# Shaping a minibinder for a PadR-family regulator

The target is a PadR N-terminal domain-containing protein from Bacillota, a member of a family of bacterial transcription regulators. Its sequence may cover just one domain.

Target sequence: MEIDKEVLRGYIDPIILSILAKADSYGYDIARQAKKSSNETFELKEGTLYVAFKRLEKNGYVVSYWQDGQAARRKYYHLTEKGAAFLQHKKQEWQFIKDLMDGFYKGDE

Starting binder, 76 residues: SLADRLDSILGRLGYRMDELADAGDPEAERIKVDLDVLLQEFMAVEDDDSLTPEQKERRYRAIRRKLRERFPGEVQ

In silico complex, binder last:
């Protein structure tokens, strides 16, 4: 089953922040986690991630730092308190929408 | 799609320039300024719900043209 790409675009930032809420991470690992969690239906391309990180940093939702890896230096991202608050708001917004639509769809049973 | 290709090019260039600028390369810092302008243009098109798909495509072609002029080996 494929989801409309435009619908998923509205969830890019909350998805990234949800992954960072578990642990600091870097672009490749975030993309890997998002793809795995969506059963390979959601792919965060390199540019989409970079653009999203620039937006998230500009809004104060994440901060970045460099860390030496075993093979290469990596740019890690950390969820700020402001970012965590934004993520919580998006979770509540989603729950409201889910509850609303469940009510309408339940009537088809 | 053109939007997907621009997304990829801007991302690769962005990360590469971030790394070079972090290492102290003054040319990378200058290039980042130009790249940030194009990045902001791309994001503005992506985020503008008032644009039709055809209008967005025209804006993407304009961004591609600017990228070709500034980074000729990176854009088709």
């Amino acid at each position: 089953m494929e989801i409309d790409k435009e619908v998923l675009r509205g969830y890019i930032d909350p998805i990234i922040l949800s992954i960072l809420a578990k642990a600091d991470s870097y672009g490749y690992d975030i993309a890997r986690q998002a793809k795995k969690s969506s059963n390979e239906t959601f792919e965060l391309k390199e540019g989409t991630l970079y653009v999203a990180f620039k937006r998230l940093e500009k809004n104060g939702y994440v901060v970045s730092y460099w860390q030496d890896g075993q093979a290469a230096r990596r740019k890690y991202y950390h969820l700020t308190e402001k970012g965590a608050a934004f993520l919580q708001h998006k979770k509540q917004e989603w729950q409201f929408i889910k509850d609303l639509m469940d009510g309408f769809y339940k009537g088809d049973e | 799609s053109l939007a997907d290709r621009l997304d990829s090019i801007l991302g690769r260039l962005g990360y590469r320039m971030d790394e070079l600028a972090d290492a102290g390369d003054p040319e990378a810092e200058r290039i980042k300024v130009d790249l940030d302008v194009l990045l902001q243009e791309f994001m503005a098109v992506e985020d503008d719900d008032s644009l039709t798909p055809e209008q967005k495509e025209r804006r993407y072609r304009a961004i591609r043209r600017k990228l070709r002029e500034r980074f000729p080996g990176e854009v088709q």

The target's site spans helical residues K5, R9, E46 to V51, F53 to R55 and K58, strand residues W66 and K75, and loop residues D68 and R73. The binder meets it with helices 1 and 2.

Every structure and every change in binding here is computed, not measured. Each variant is built on and compared with the reference, the best design so far. Swaps always name binder residues and carry forward only when their variant becomes the reference.

## Across both contact helices

What is the verdict on E19H with E46L: a help, a hindrance, or neither?

Result: A hindrance to predicted binding. In the reference, binder E19 rests against target W66, and binder E46 forms a salt bridge with target R9. Leucine cannot keep that charge pairing, but the variant has no dependable placement on the target, so the cause stays open.

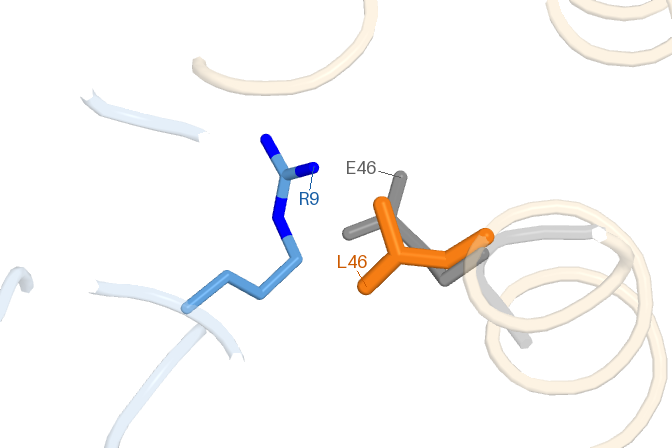
E46L near target R9, with the variant laid onto the earlier pose; in close-ups the old side chain is gray, the new one orange and target residues blue. Only one of the repeated predictions is pictured each time, with dashes for its possible hydrogen bonds; the text goes by what most predictions agree on, which may be fewer bonds.

Good or bad for binding: D4V, L10F, G11L and Y15W?

Result: Bad, the prediction says. Binder D4 pairs with target K5 and K45, binder L10 and G11 skim target Y50, and binder Y15 lies against target E46 and Y50. Lost charge or added bulk could be responsible, but the new contacts are too uncertain to tell.

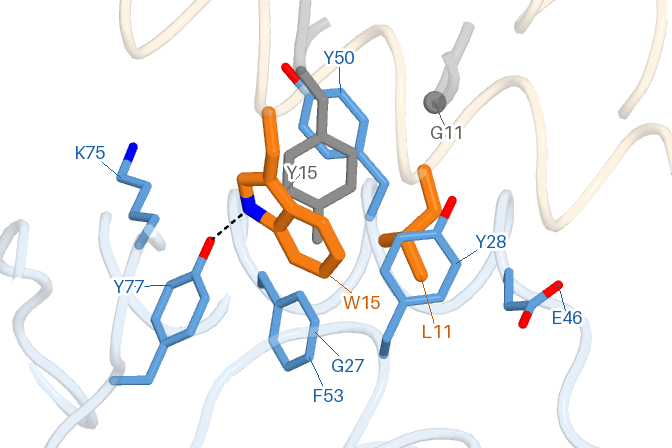
Y15W and G11L near target Y28, E46, Y50 and F53.

How do G14V, Y15V, L39W and M43W look for binding?

Result: Poor; modelled binding deteriorates. The swaps remove the ring beside target Y50, enlarge the neighboring glycine, and put tryptophans where leucine and methionine cover target V51. Crowding is plausible, though no reliable arrangement emerges to confirm it.

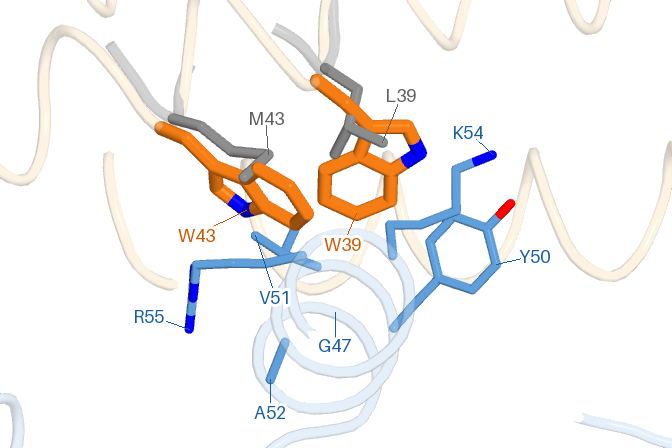
M43W and L39W near target V51, K54 and R55, with the variant laid onto the earlier pose.

Do D7Y and G11P help, hinder, or neither?

Result: They hinder predicted binding. Binder D7 hydrogen-bonds to the target at G47 and T48, with binder G11 close by. Tyrosine may be too large there, and proline tends to disrupt helices. How this variant would dock is unclear.

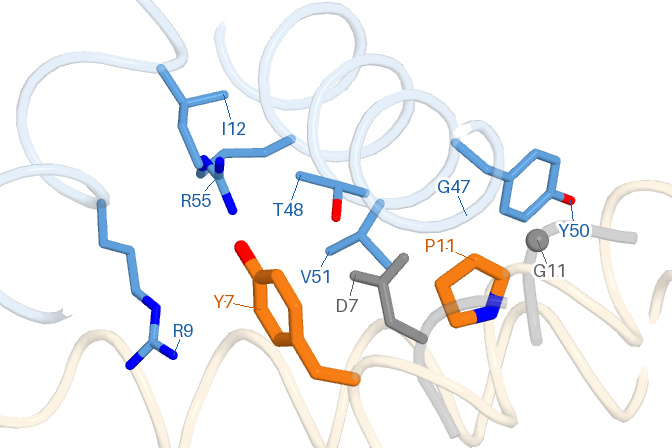
D7Y and G11P near target G47, T48, Y50 and V51.

## The W66 and V51 patches

Good or bad for binding: D22H?

Result: Good, as computed, and this variant becomes the reference. Aspartate hydrogen-bonds to target W66 and pairs with target R73. Histidine gives up both links but stays against W66, suggesting that its flat ring suits the tryptophan surface better.

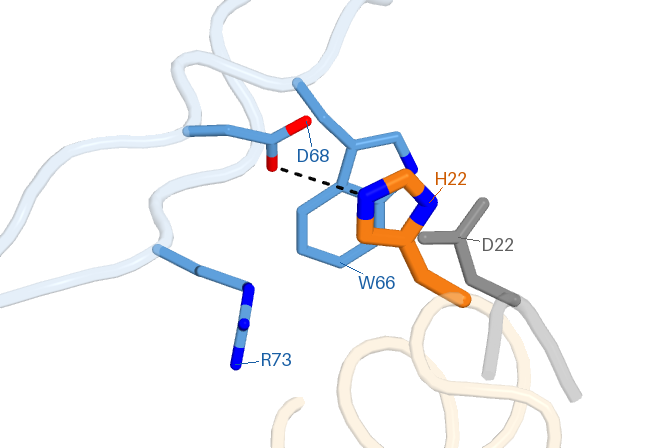
D22H beside target W66, D68 and R73.

How do D18S and E46D look?

Result: Poor; predicted binding weakens. Binder D18 hydrogen-bonds to target Y50, touches W66 and pairs with K75, whereas serine only grazes Y50. Shortening binder E46 removes a faint contact with target R9. The binder also shifts, bringing its K32 near the like-charged target K54. The lost K75 salt bridge is a likely contributor.

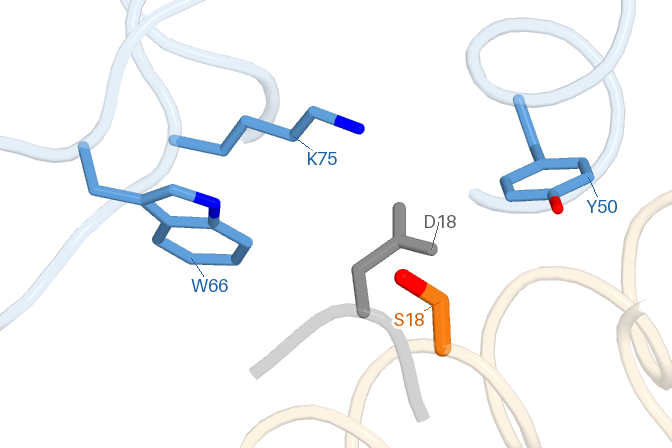
D18S beside target Y50, W66 and K75.

What is the verdict on M43I?

Result: A hindrance, by prediction. Methionine covers target G47 and V51, while isoleucine leans toward K54 and R55. Binder D7 also moves from target G47 to V51. In this setting, the branched side chain may settle less well, leaving its hydrophobic partner V51.

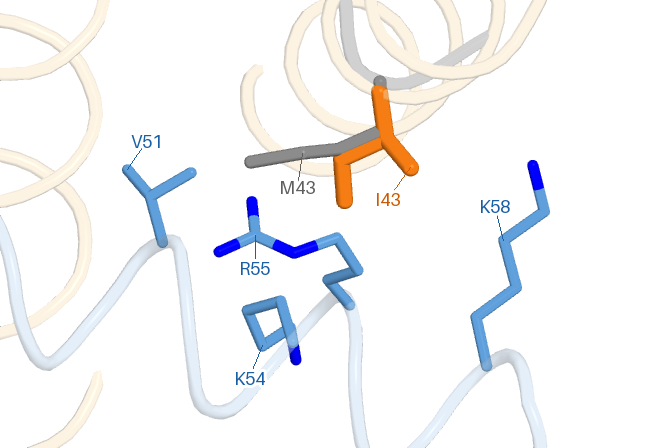
M43I near target V51, K54, R55 and K58, with the old binder laid onto the new pose.

Good or bad: E19D with D36G?

Result: Bad for computed binding. Either acid at binder position 19 only brushes target W66 and R73. Glycine at 36 loses the salt bridge to target K54 and may loosen helix 2, making it the likelier culprit, though it is not tested alone.

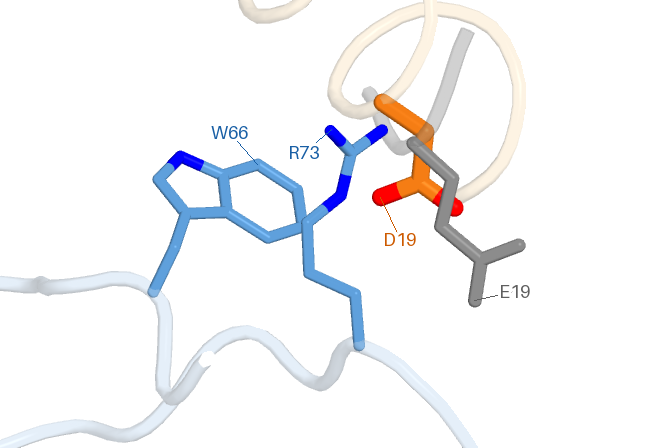
E19D near target W66 and R73.

## Around Y50 and its neighbors

How do D7T and Y15F look for binding?

Result: Promising; predicted binding improves greatly, making this the reference. Threonine stays against target G47 without aspartate's hydrogen bonds. Phenylalanine keeps tyrosine's contacts with target Y50 and F53 and adds E46, while binder Q40 gains a hydrogen bond to target K58. Less polar side chains may be easier to bury here, but the credit belongs to the pair.

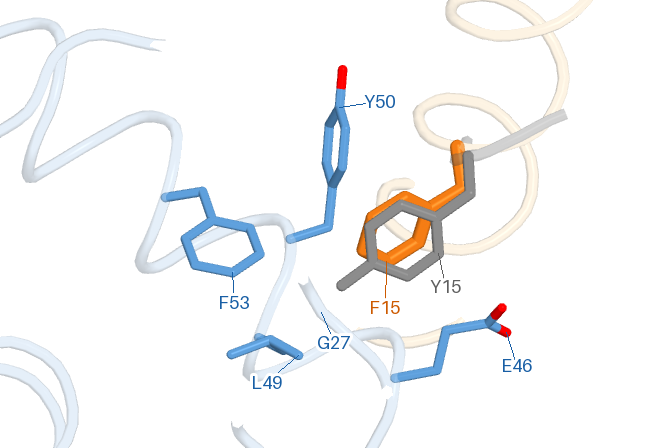
Y15F among target E46, L49, Y50 and F53.

Are L13I and R61E a help, a hindrance, or neither?

Result: Neither, really, in the prediction, so the reference stays. Binder positions 13 (helix 1) and 61 (helix 3) have no lasting target contact before or after. Elsewhere, binder D4 gains a salt bridge to target K5, and binder D18 lets go of target Y50.

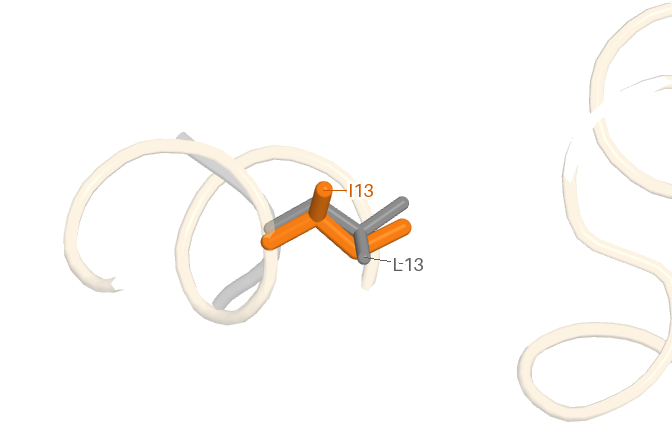
L13I, with no target residue close enough to draw.

Good or bad for binding: E19K with L39Q?

Result: Bad, by a wide predicted margin. Lysine retains little of glutamate's contact with target W66 and adds positive charge near target R73. Glutamine keeps leucine's contact with target K54 but loses V51. Charge repulsion or thinner hydrophobic cover could each contribute.

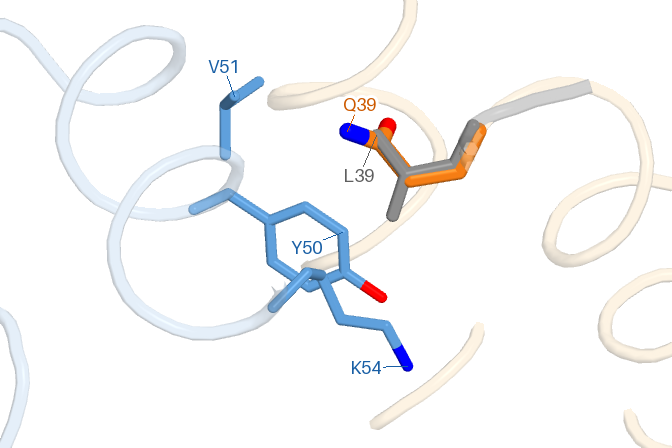
L39Q beside target Y50, V51 and K54.

How do F15W, D18V, H22N and M43D look?

Result: Poor; modelled binding deteriorates sharply. Tryptophan adds contact with target L49 and a hydrogen bond to target E46's backbone. Asparagine stays on target W66, trading a hydrogen bond to D68 for one to R73. However, valine loses target K75 and Y50, and aspartate scarcely reaches the V51 patch that methionine covers. Those losses may outweigh the gains.

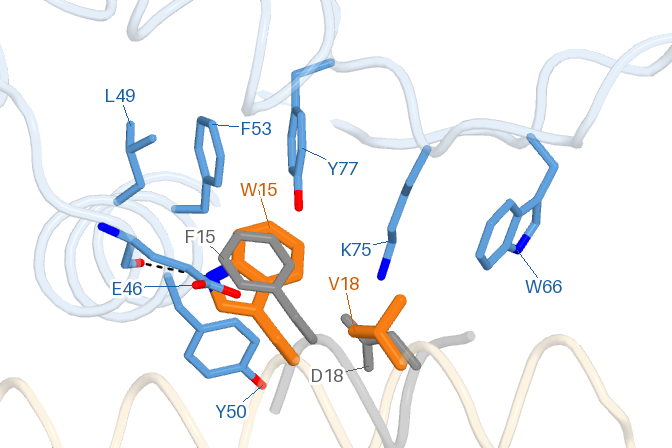
F15W and D18V near target E46, Y50, F53, W66 and K75.

What is the verdict on D18F?

Result: A large hindrance to predicted binding. The ring touches target Y50, W66 and K75 but cannot make aspartate's hydrogen bond or salt bridge. Binder T7, F15 and M43 also lose target G47, F53 and V51, respectively. This spot appears to prefer a compact acid facing the lysine.

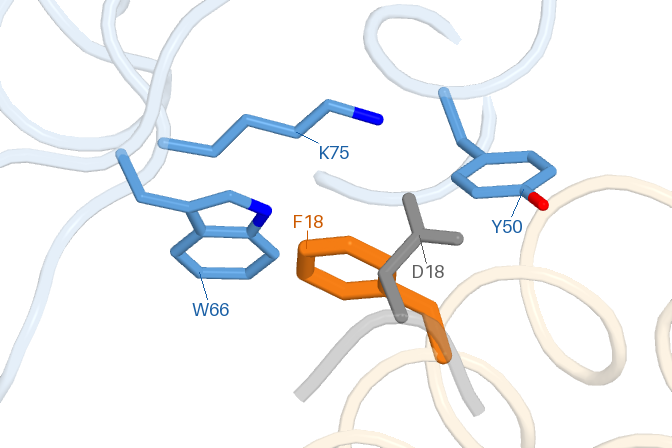
D18F against target Y50, W66 and K75.

## Helix 2 and the middle of the site

Good or bad: L38I, L39T, M43I and R59K?

Result: Good, as computed, and all four enter the reference. Binder positions 38 and 59 stay off the target. Threonine keeps target K54 but gives up V51, which binder F42 now contacts. Isoleucine holds target V51, K54 and R55, as methionine does in the outgoing reference. Binder D4 gains target K5, while binder D18 and Q40 release target Y50 and K58. Since M43I alone fares worse earlier, its effect probably depends on its surroundings.

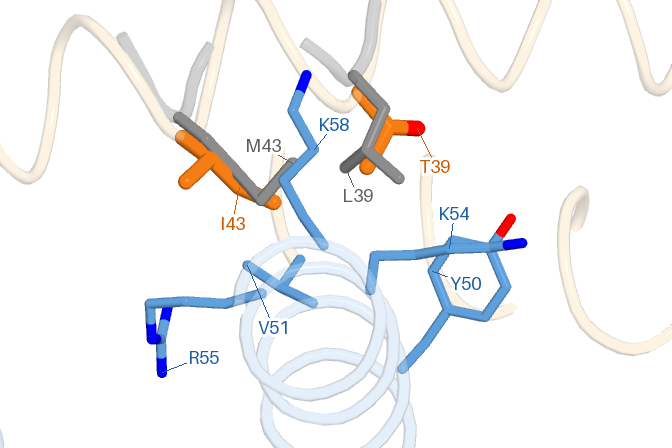
M43I and L39T near target V51, K54 and R55.

How do T7I, L10V, G14N and I43V look?

Result: Poor; predicted binding falls steeply. Isoleucine at 7 adds target T48 to G47, valine at 10 grazes target V51 instead of Y50, and asparagine reaches target K54. The shorter valine at 43 keeps only target R55. Binder F15 loses target E46 and F53, and binder D18 loses target W66, suggesting that helix 1 is unseated.

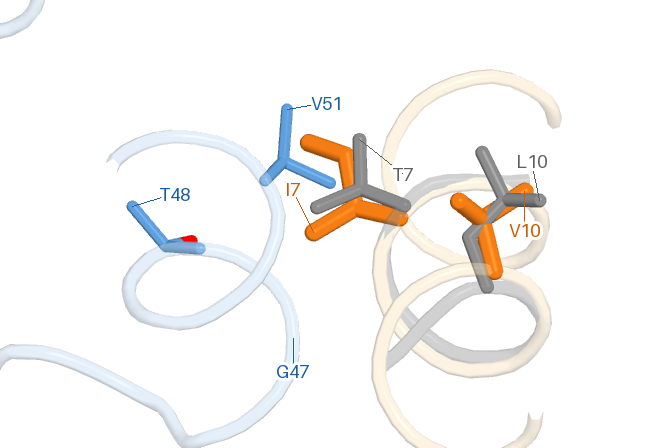
T7I and L10V near target G47, T48 and V51.

Do F15Y, H22L, I38L and K59R help, hinder, or neither?

Result: They hinder, in the model. Tyrosine loses phenylalanine's contacts with target L49 and F53, perhaps because its hydroxyl is awkward to bury. Leucine at 22 stays against target W66 and R73 but cannot keep histidine's hydrogen bond to D68. Binder positions 38 and 59 remain out of contact.

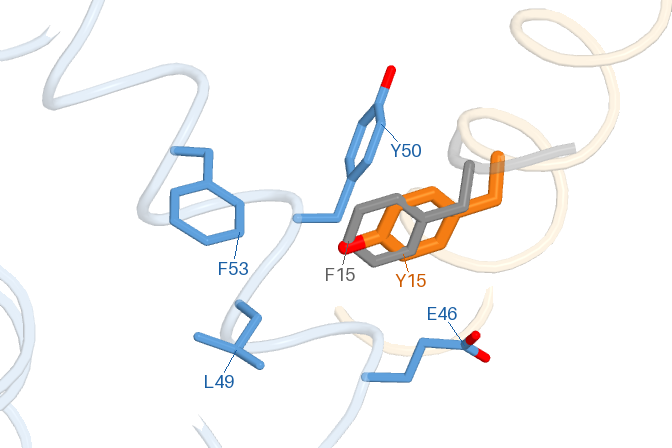
F15Y among target E46, L49, Y50 and F53.

Good or bad for binding: G14A with F42L?

Result: Bad, with a large predicted loss. Alanine presses on target Y50 where glycine only skims it, and leucine keeps little of phenylalanine's contact with target V51. Despite new contacts elsewhere, binder F15 loses target E46, Y50 and F53. Even a methyl group may prop helix 1 away, although F42L could share the blame.

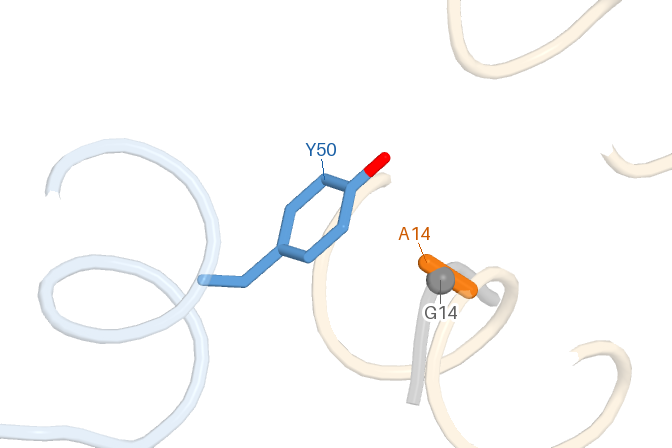
G14A beside target Y50.

## The ends of helix 1

How does A23V look for binding?

Result: Unremarkable, with predicted binding about unchanged, so the reference stays. Valine leans on target R73, which alanine hardly reaches. Extra contact with this flexible loop side chain apparently adds little.

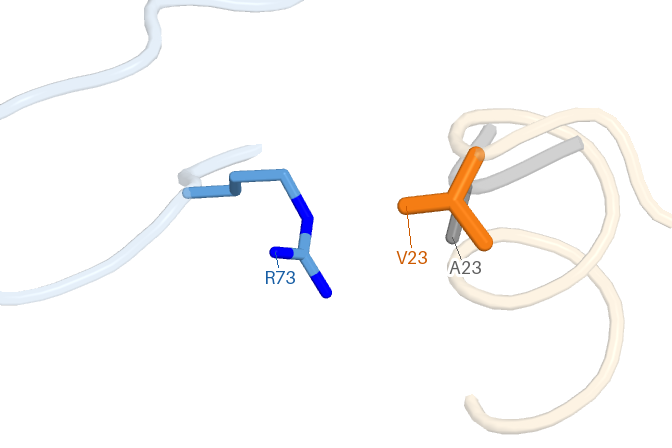
A23V beside target R73.

Is D4E a help, a hindrance, or neither?

Result: Neither, as computed, and it is not carried forward. Both acids form a salt bridge with target K5, so the extra length seems unimportant.

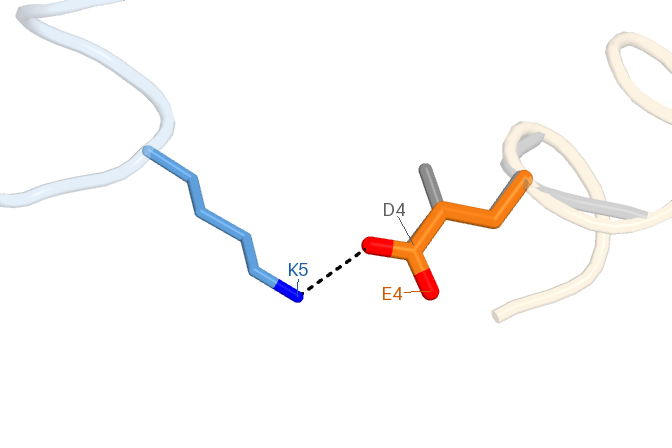
D4E beside target K5.

## The whole interface

The best design carries D7T, Y15F, D22H, L38I, L39T, M43I and R59K. It is predicted to bind far better than the start, and its interface is modelled with confidence.

Final binder: SLADRLTSILGRLGFRMDELAHAGDPEAERIKVDLDVITQEFIAVEDDDSLTPEQKERKYRAIRRKLRERFPGEVQ

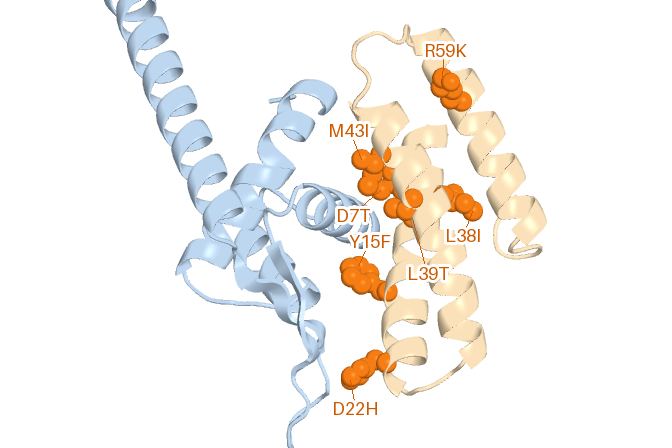
The final complex, with the target pale blue, the binder pale orange and side chains that differ from the start as orange spheres.

On helix 1, the predictions favor phenylalanine at binder position 15, against target E46, L49, Y50 and F53, together with threonine at 7 over target G47. They favor aspartate at 18 for target K75, and histidine at 22 against target W66 and R73, hydrogen-bonded to D68. Either acid serves at 4, opposite target K5.

On helix 2, they favor hydrophobic cover for target V51 from binder F42 and I43, with binder T39 and the acidic D36 meeting target K54. Isoleucine at 43 is favored only in combination, so these positions are best judged together.

The clearest thing to avoid is a bulky, uncharged side chain at binder position 18. Evidence from combined swaps also argues against enlarging the binder's glycines at 11 and 14, shrinking its side chains at 42 and 43, or removing its charge at 36. The predictions favor keeping the central contacts seated over adding contact at the rim.